# Interface substitutions in a minibinder against a Geoalkalibacter DUF3024 protein

The target is a DUF3024 domain-containing protein from Geoalkalibacter: MEMPELVRKCAEKELFSYCETKVPPCFRNEVRVNFRIEGETATLYEERITLANPANWSWRPVAQFRFQIELNQWSLHYPVDRDSWRLYLNAGPTLNLKSLLRAVDDDPFNSFWQ

The starting design is a 76-residue minibinder: SIYISVEEFINLAKNDQEKLYKLFEKAIEKAKKGDKEAKKYLVDVTKEALSKVKDKELRFILKKMYLRSVEAALAN

Here is the predicted structure of the unmutated complex.
């Protein structure tokens, strides 16, 4: 299943803006925040240059937003293990992706950022 | 000196991040070469800064600096 085109375009705009402003410019050579949209899912991830592997960016998942077509709403998920996600119960579901991004940024339970 | 007080570290994080980053990078380079004073400074200053700062935007950057400090202290 795929999210509606207008929803995808709005999500791209919101996620791009979030990623462009999350990391101050002087730190961008070592830390970046990016996103990818595939099907009904938008995934936010962090990239780092580490001292052990300075030639390559390594990455980790931060948050996943799933567009629930039946609800016409986004659900928010946090990473539990390497490839496992769990529903975040303290925000959403909602059509307002920006409010979910604020929940990720606030991160009161340290579920998203390290 | 490249080793500054926690109070000045926090002040630069708020007011002049480019200067802070340049000083930090110099300490990182010394720590990567085995300098024990640089290793201790990096871990102590970033950990203490995190204990005092509540602003979430500053905390995000300080956490990354702390993580990098620990990596440098454990290097070689």
């Amino acid at each position: 299943m795929e999210m509606p085109e207008l929803v995808r375009k709005c999500a791209e705009k919101e996620l791009f803006s979030y990623c462009e402003t999350k990391v101050p410019p002087c730190f961008r050579n070592e830390v970046r925040v990016n996103f990818r949209i595939e099907g009904e899912t938008a995934t936010l991830y962090e990239e780092r240059i580490t001292l052990a592997n300075p030639a390559n960016w390594s990455w980790r998942p931060v948050a996943q937003f799933r567009f629930q077509i039946e609800l016409n709403q986004w659900s928010l998920h946090y990473p539990v293990d390497r490839d496992s996600w769990r529903l975040y119960l303290n925000a959403g579901p909602t059509l307002n992706l920006k409010s979910l991004l604020r929940a990720v940024d606030d991160d009161p339970f340290n579920s998203f950022w390290q | 000196s490249i080793y500054i007080s926690v109070e000045e570290f926090i002040n630069l994080a708020k007011n002049d991040q480019e200067k802070l980053y340049k000083l930090f990078e110099k300490a990182i380079e010394k720590a990567k070469k085995g300098d024990k004073e640089a290793k201790k400074y990096l871990v102590d200053v970033t950990k203490e800064a995190l204990s005092k700062v509540k602003d979430k935007e500053l905390r995000f950057i300080l956490k990354k600096m702390y993580l990098r400090s620990v990596e440098a202290a454990l290097a070689n």

The site on the target combines nonpolar side chains, including Val23, Pro24, Phe27, Leu51 and Trp113, with charged ones such as Lys22, Glu30, Arg48, Asp105 and Asp106. The binder faces it with its second and fourth helices. All structures and effects described here are predicted by computation, and none has been checked by experiment. Each design is made from the running best and compared with it, and its substitutions are carried forward only if it improves on it.

## Helix 4 opposite target Lys22 and Trp113

The first design carries Phe60Met, and predicted binding is much weaker. In the starting design, binder Phe60 on helix 4 lies against target Lys22, Val23 and Trp113. With methionine there, no reliable bound arrangement emerges. Methionine is also nonpolar, so the loss suggests that a flexible chain cannot stand in for the broad, rigid ring.

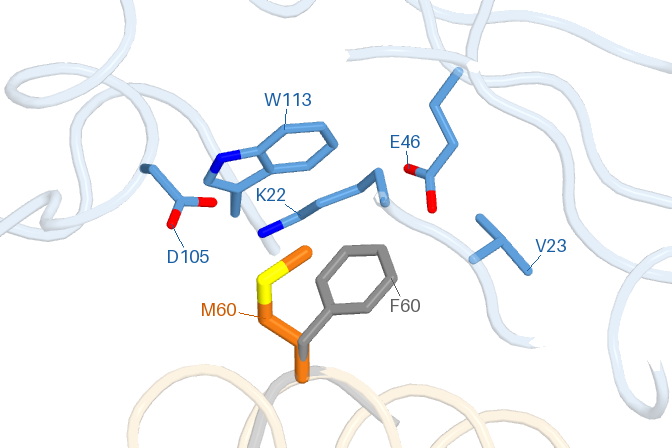
Phe60Met laid onto the earlier pose near target Lys22, Val23 and Trp113, with the old side chain in gray, the new one in orange and target residues in blue. Each close-up shows one of several predicted models, with close polar atoms joined by dashes; the text counts only contacts that most of the models share.

Phe60Gln is computed to be highly unfavorable. Again the binder cannot be placed with confidence. Glutamine removes the ring and offers a polar amide to a largely nonpolar surface, probably a poor exchange.

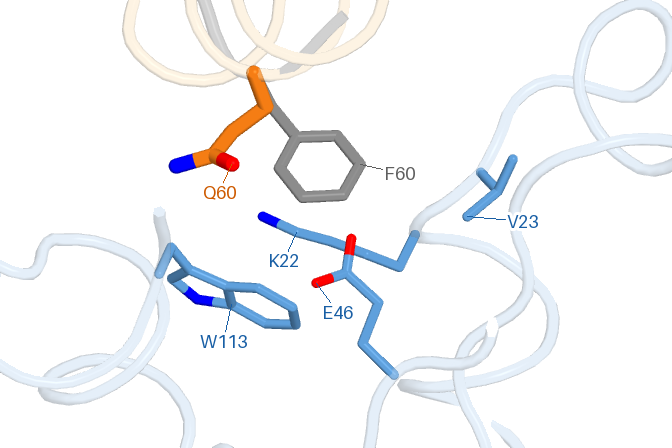
Phe60Gln overlaid on the earlier pose, with target Lys22, Val23, Glu46 and Trp113.

## Charged positions on helices 2 and 4

Glu25Met leaves predicted binding about the same. Binder Glu25, on helix 2, sits close to the like charge of target Glu30, whereas methionine only grazes that residue. Nearby, binder Tyr21 gains packing against Glu30 and binder Arg68 loses it. Removing the negative charge is apparently not enough to help, and the starting design remains the running best.

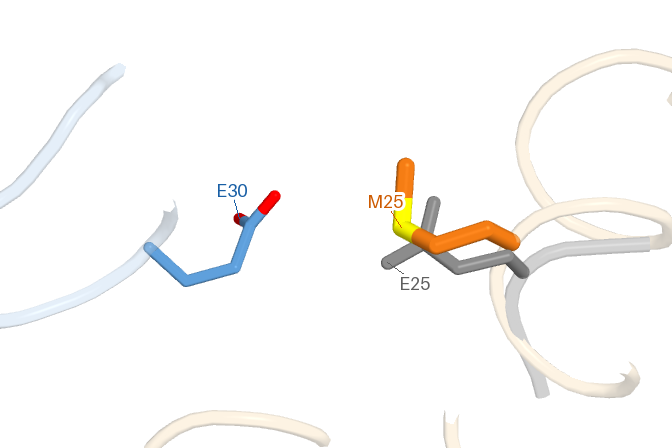
Glu25Met beside target Glu30.

With Glu57Arg, the modelled interaction gets stronger. Binder Glu57, on helix 4, has no lasting contact with the target, but arginine forms a salt bridge with target Asp105. Binder Tyr21 also settles against target Glu30. The new charge pair appears to outweigh the cost of approaching the positive target Lys22, and this design becomes the running best.

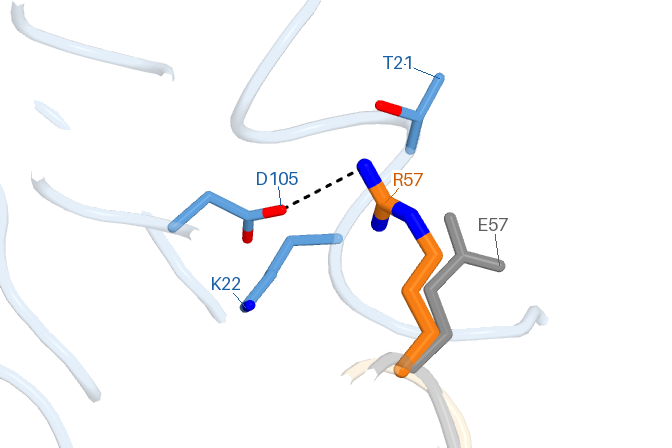
Glu57Arg with target Thr21, Lys22 and Asp105.

## The face of helix 4

The next design combines Glu18Ile, Lys64Tyr and Leu67Asp, and the predicted effect is negative. Binder position 18 loses its faint contact with target Cys26. Tyr64 lies against target Phe27, Glu30 and Val31 and hydrogen-bonds to Glu30, but gives up the lysine's salt bridge to target Glu46. Asp67 pairs with target Arg48 where leucine had packed against it, while binder Glu71 loses its own bridge to Arg48 and binder Lys56 loses one to target Asp106. The new contacts may not repay the lost ones, though no single substitution can be blamed.

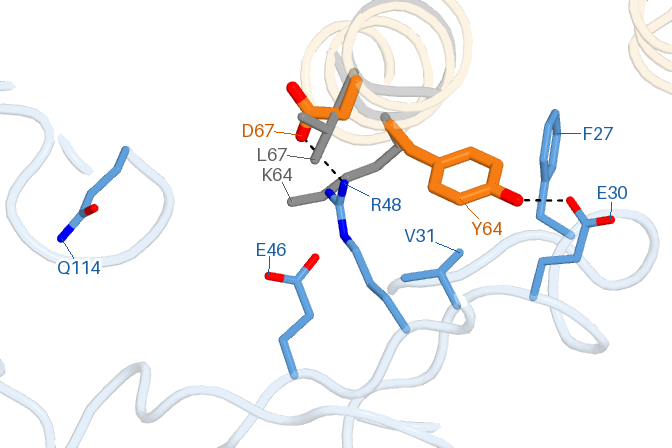
Lys64Tyr and Leu67Asp among target Phe27, Glu30, Val31, Glu46 and Arg48.

Leu67Glu on its own is computed to be unfavorable. The binder's leucine rests against target Arg48, and glutamate replaces that contact with a salt bridge. Arginine offers a hydrocarbon stem and a flat face as well as a charge, and covering these may be worth more than an ion pair that must compete with water.

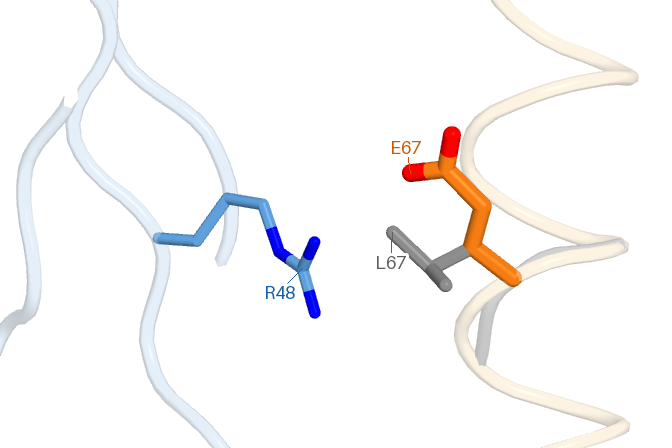
Leu67Glu next to target Arg48.

When Lys32Met, Arg57Pro and Phe60Leu are made together, predicted binding is far weaker. No dependable complex is obtained. In the running best, binder Lys32 touches target Leu51, Arg57 pairs with target Asp105, and Phe60 covers the patch around target Trp113. Proline can disrupt a helix and leucine lacks the aromatic ring, so either could contribute, but the effects are not separated here.

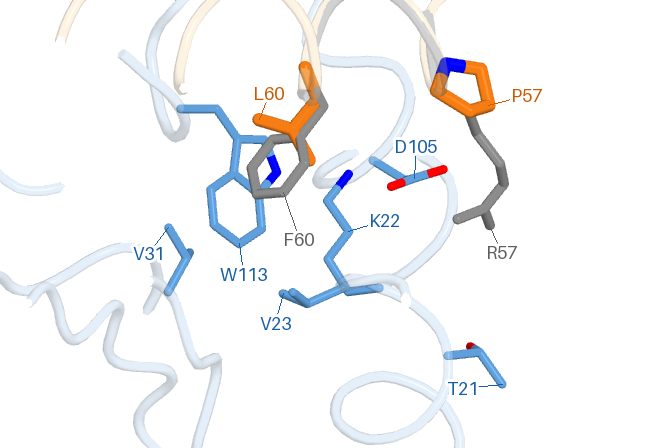
Phe60Leu and Arg57Pro laid onto the earlier pose, near target Lys22, Val23, Asp105 and Trp113.

For Phe60Ile, the predicted effect is strongly negative. The binder has no well-defined position on the target. Isoleucine is very hydrophobic, but it is shorter than phenylalanine and branches near the backbone, so it probably cannot span target Lys22, Val23 and Trp113 as the ring does.

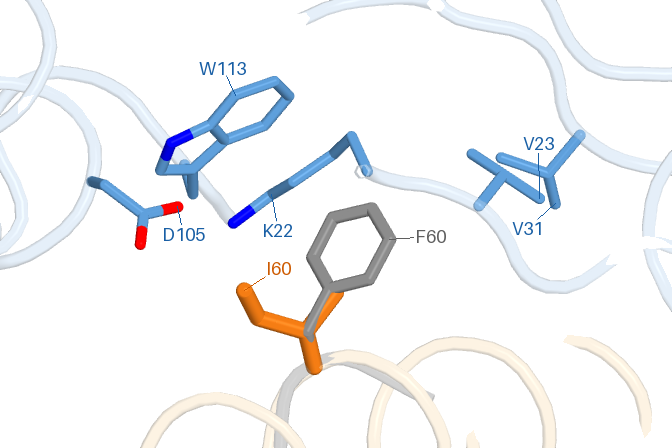
Phe60Ile superimposed on the earlier pose, with target Lys22, Val23, Val31 and Trp113.

## Around target Phe27 and Glu30

Met65Ile makes the modelled interaction weaker. Both side chains at this helix 4 position lie against target Phe27, so the local contact does not explain the result. Farther away, binder Lys56 loses its salt bridge to target Asp106, which may reflect a small change in how the helix sits.

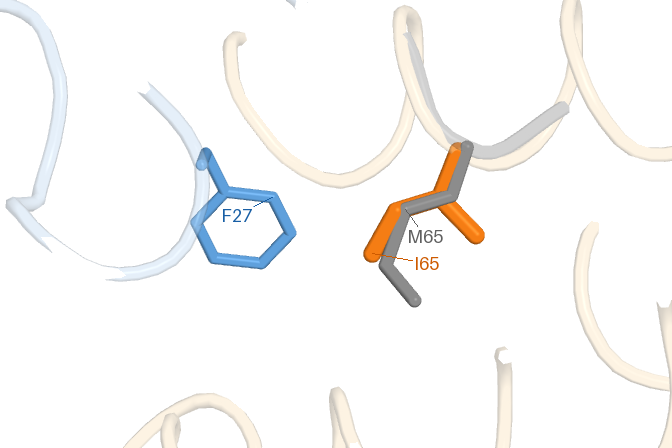
Met65Ile against target Phe27.

Arg68Lys is computed to be roughly neutral. On helix 4, lysine keeps the arginine's packing and salt bridge with target Glu30 and also reaches target Leu51, while binder Arg57 loses its bridge to target Asp105. Either positive side chain seems to serve here, and the running best keeps arginine.

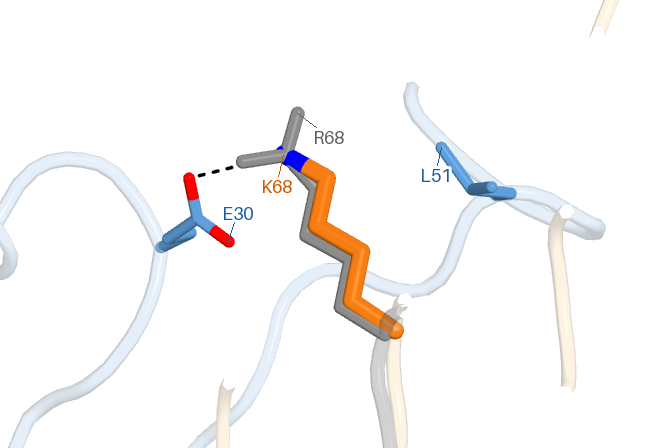
Arg68Lys with target Glu30 and Leu51.

With Glu25Asp, predicted binding is weaker. The shorter acid no longer approaches target Glu30, but it keeps the negative charge and finds no stable partner. The salt bridges from binder Lys56 and Arg57 to target Asp106 and Asp105 also disappear. Their loss may account for the result, although its link to position 25 is unclear.

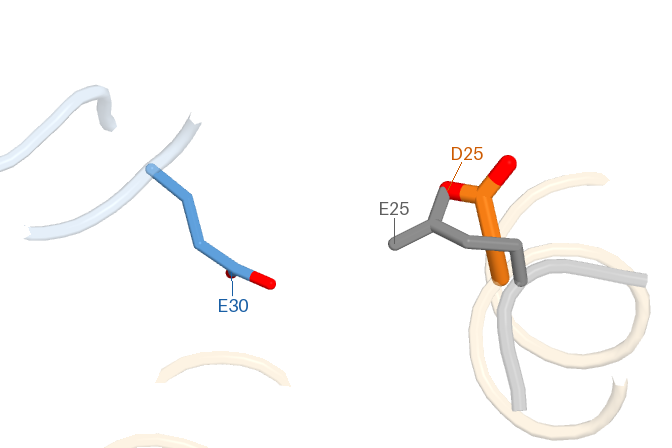
Glu25Asp and target Glu30.

The combination of Tyr21Phe, Met65Gln and Arg68Asn has a large negative predicted effect. It yields no trustworthy placement of the binder. The substitutions remove the hydroxyl that hydrogen-bonds to target Glu30, put a polar group where methionine met target Phe27, and take away the positive charge paired with Glu30. Any of these could matter, and their shares are unknown.

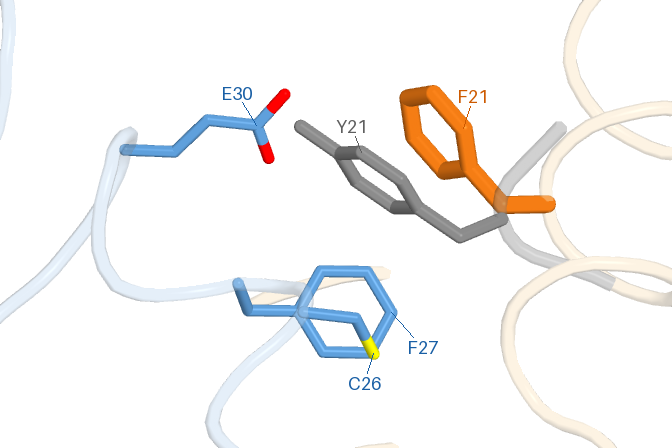
Tyr21Phe with target Cys26, Phe27 and Glu30.

The combination of Glu25Lys, Lys32Leu and Met65Ile makes predicted binding much stronger. Binder Lys25 turns the like-charge encounter with target Glu30 into a salt bridge. Leu32 touches target Leu51 and Ile65 touches target Phe27, as their predecessors did. Binder Lys56 loses its bridge to target Asp106, and binder Lys64 leaves target Val31. The charge reversal is a plausible source of the gain, since Met65Ile alone is unfavorable, but this design does not isolate it. All three substitutions join Arg57 in the new running best.

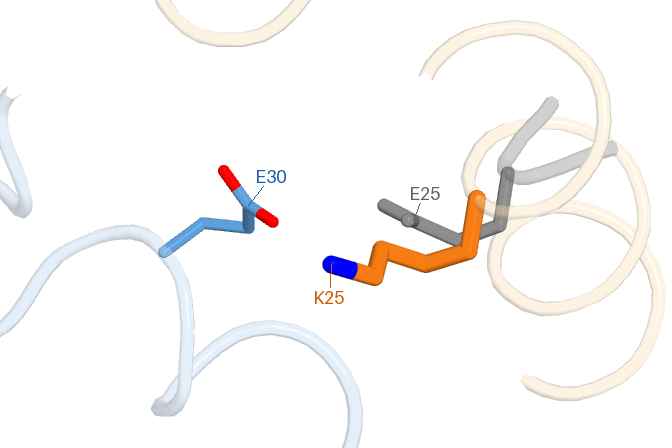
Glu25Lys beside target Glu30.

## Helix 4 near target Arg48 and the C-terminal residues

Phe60Thr is computed to be very unfavorable. Even in the improved background, the binder finds no convincing fit. Threonine is small and partly polar, and it presumably leaves much of the surface by target Val23 and Trp113 uncovered.

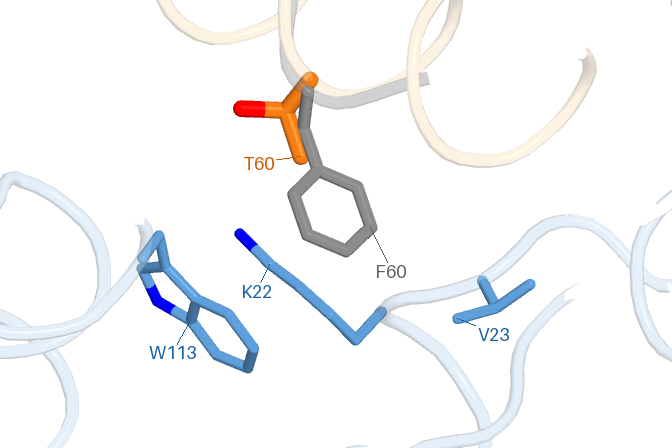
Phe60Thr laid onto the earlier pose, with target Lys22, Val23 and Trp113.

With Leu67Gln, the modelled interaction gets much weaker. The complex is too uncertain for new contacts to be assigned. Glutamine offers target Arg48 neither the nonpolar surface of leucine nor an opposite charge. Together with Leu67Glu, this suggests that the leucine's packing is hard to replace with a polar group.

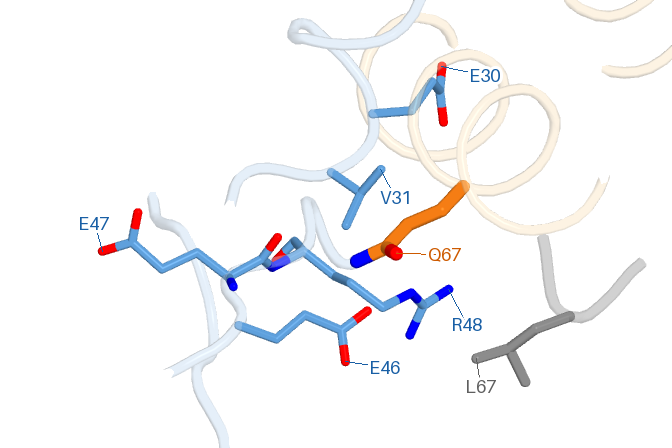
Leu67Gln overlaid on the earlier pose, near target Glu30, Val31, Glu46 and Arg48.

The predicted effect of Lys63Gln is negative. Binder Lys63, on helix 4, only brushes target Asn110 and Gln114, and glutamine makes no persistent contact. New packing between binder Glu18 and target Cys26 does not make up the difference. Such light contacts explain little, but the lysine's charge may act over a longer range.

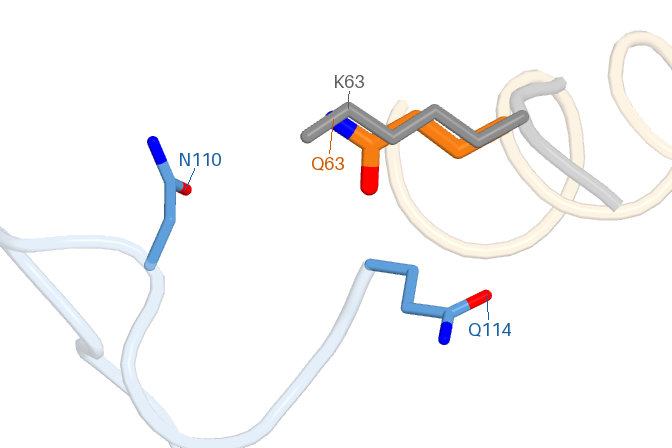
Lys63Gln with target Asn110 and Gln114.

Lys63Leu gives weaker predicted binding. Leucine makes fuller contact with target Gln114, and binder Lys64 returns to target Val31, so added packing does not guarantee improvement. Both replacements at position 63 remove a positive charge, which supports the inference that the charge is useful.

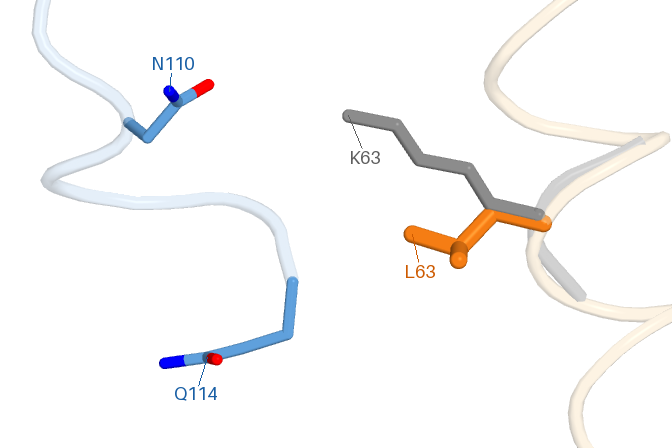
Lys63Leu with target Asn110 and Gln114.

## Helix 2 from target Cys26 to Leu51

A design with Glu18Trp, Tyr21Asn and Leu67Tyr is computed to be highly unfavorable. No reliable binding geometry results. In the running best, binder Glu18 skims target Cys26, Tyr21 lies against target Phe27 and Glu30 and hydrogen-bonds to the latter, and Leu67 meets target Arg48. Losing the ring at position 21 and adding bulk at 18 or 67 are all possible causes.

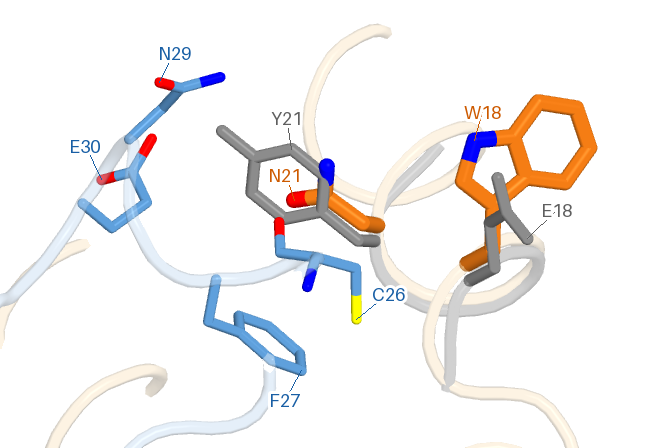
Glu18Trp and Tyr21Asn laid onto the earlier pose, with target Cys26, Phe27, Asn29 and Glu30.

Leu32Lys restores the starting residue on helix 2, and the predicted effect is positive. Leucine touches target Leu51 while lysine has no steady partner, so local contacts do not explain the gain. The binder shifts on the target, however. Its Arg57 now lies along target Lys22 and hydrogen-bonds to that residue's backbone, and its Lys64 makes a backbone hydrogen bond to target Arg48. In exchange, binder Gln17 and Ile61 leave target Phe27, and Tyr21 stops packing against target Glu30. The new seating may be the benefit, and the substitution is kept.

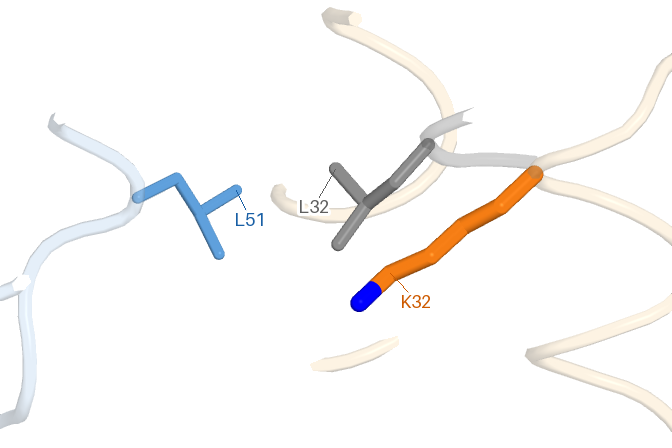
Leu32Lys and target Leu51.

## The interface as a whole

This last design is the best overall: SIYISVEEFINLAKNDQEKLYKLFKKAIEKAKKGDKEAKKYLVDVTKEALSKVKDKRLRFILKKIYLRSVEAALAN

It differs from the start by Glu25Lys, Glu57Arg and Met65Ile, and its predicted binding is much stronger, with a confidently modelled interface. Since position 32 is back to lysine, the gain does not require leucine there. In the shifted arrangement, binder Lys56 pairs with target Asp106, and Arg57 hydrogen-bonds to the backbone of target Thr21 and Lys22 instead of pairing with Asp105. Binder Lys64 bonds to the backbone of target Trp113 and Gln114, while binder Arg68 has moved from target Glu30 to Arg48 and the backbone of Gln114.

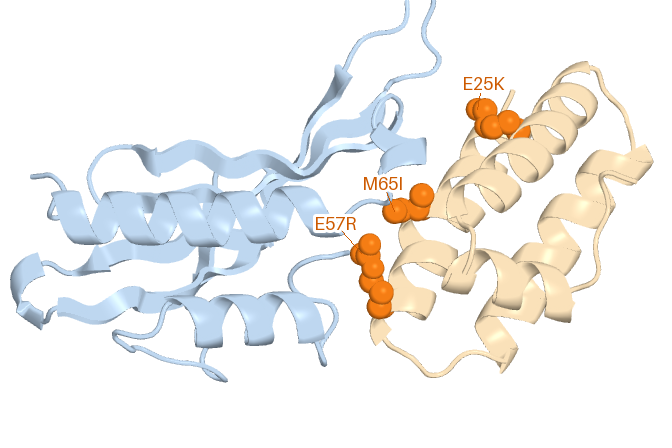
The whole final complex, with the target in pale blue, the binder in pale orange and the side chains that differ from the start as orange spheres.

The predictions most consistently favor phenylalanine at binder position 60, against target Lys22 and Trp113, where every replacement tried is nonaromatic and fares far worse. They also favor leucine over polar side chains at 67. Target Val23, Pro24 and Phe27 are covered mainly by aromatic and nonpolar binder residues, namely Tyr21, Phe24, Ile61, Ile65 and Tyr66, although isoleucine at 65 shows no advantage by itself.

Around this core, the predictions favor positive side chains on the binder: lysine at 25 opposite target Glu30, inferred from a combined design, arginine at 57, lysine at 32 and 63, and arginine or, before the shift, lysine at 68. They argue against removing the ring at 60, leaving acids at 25 or 57, neutralizing 63, and trading the leucine at 67 for a salt bridge.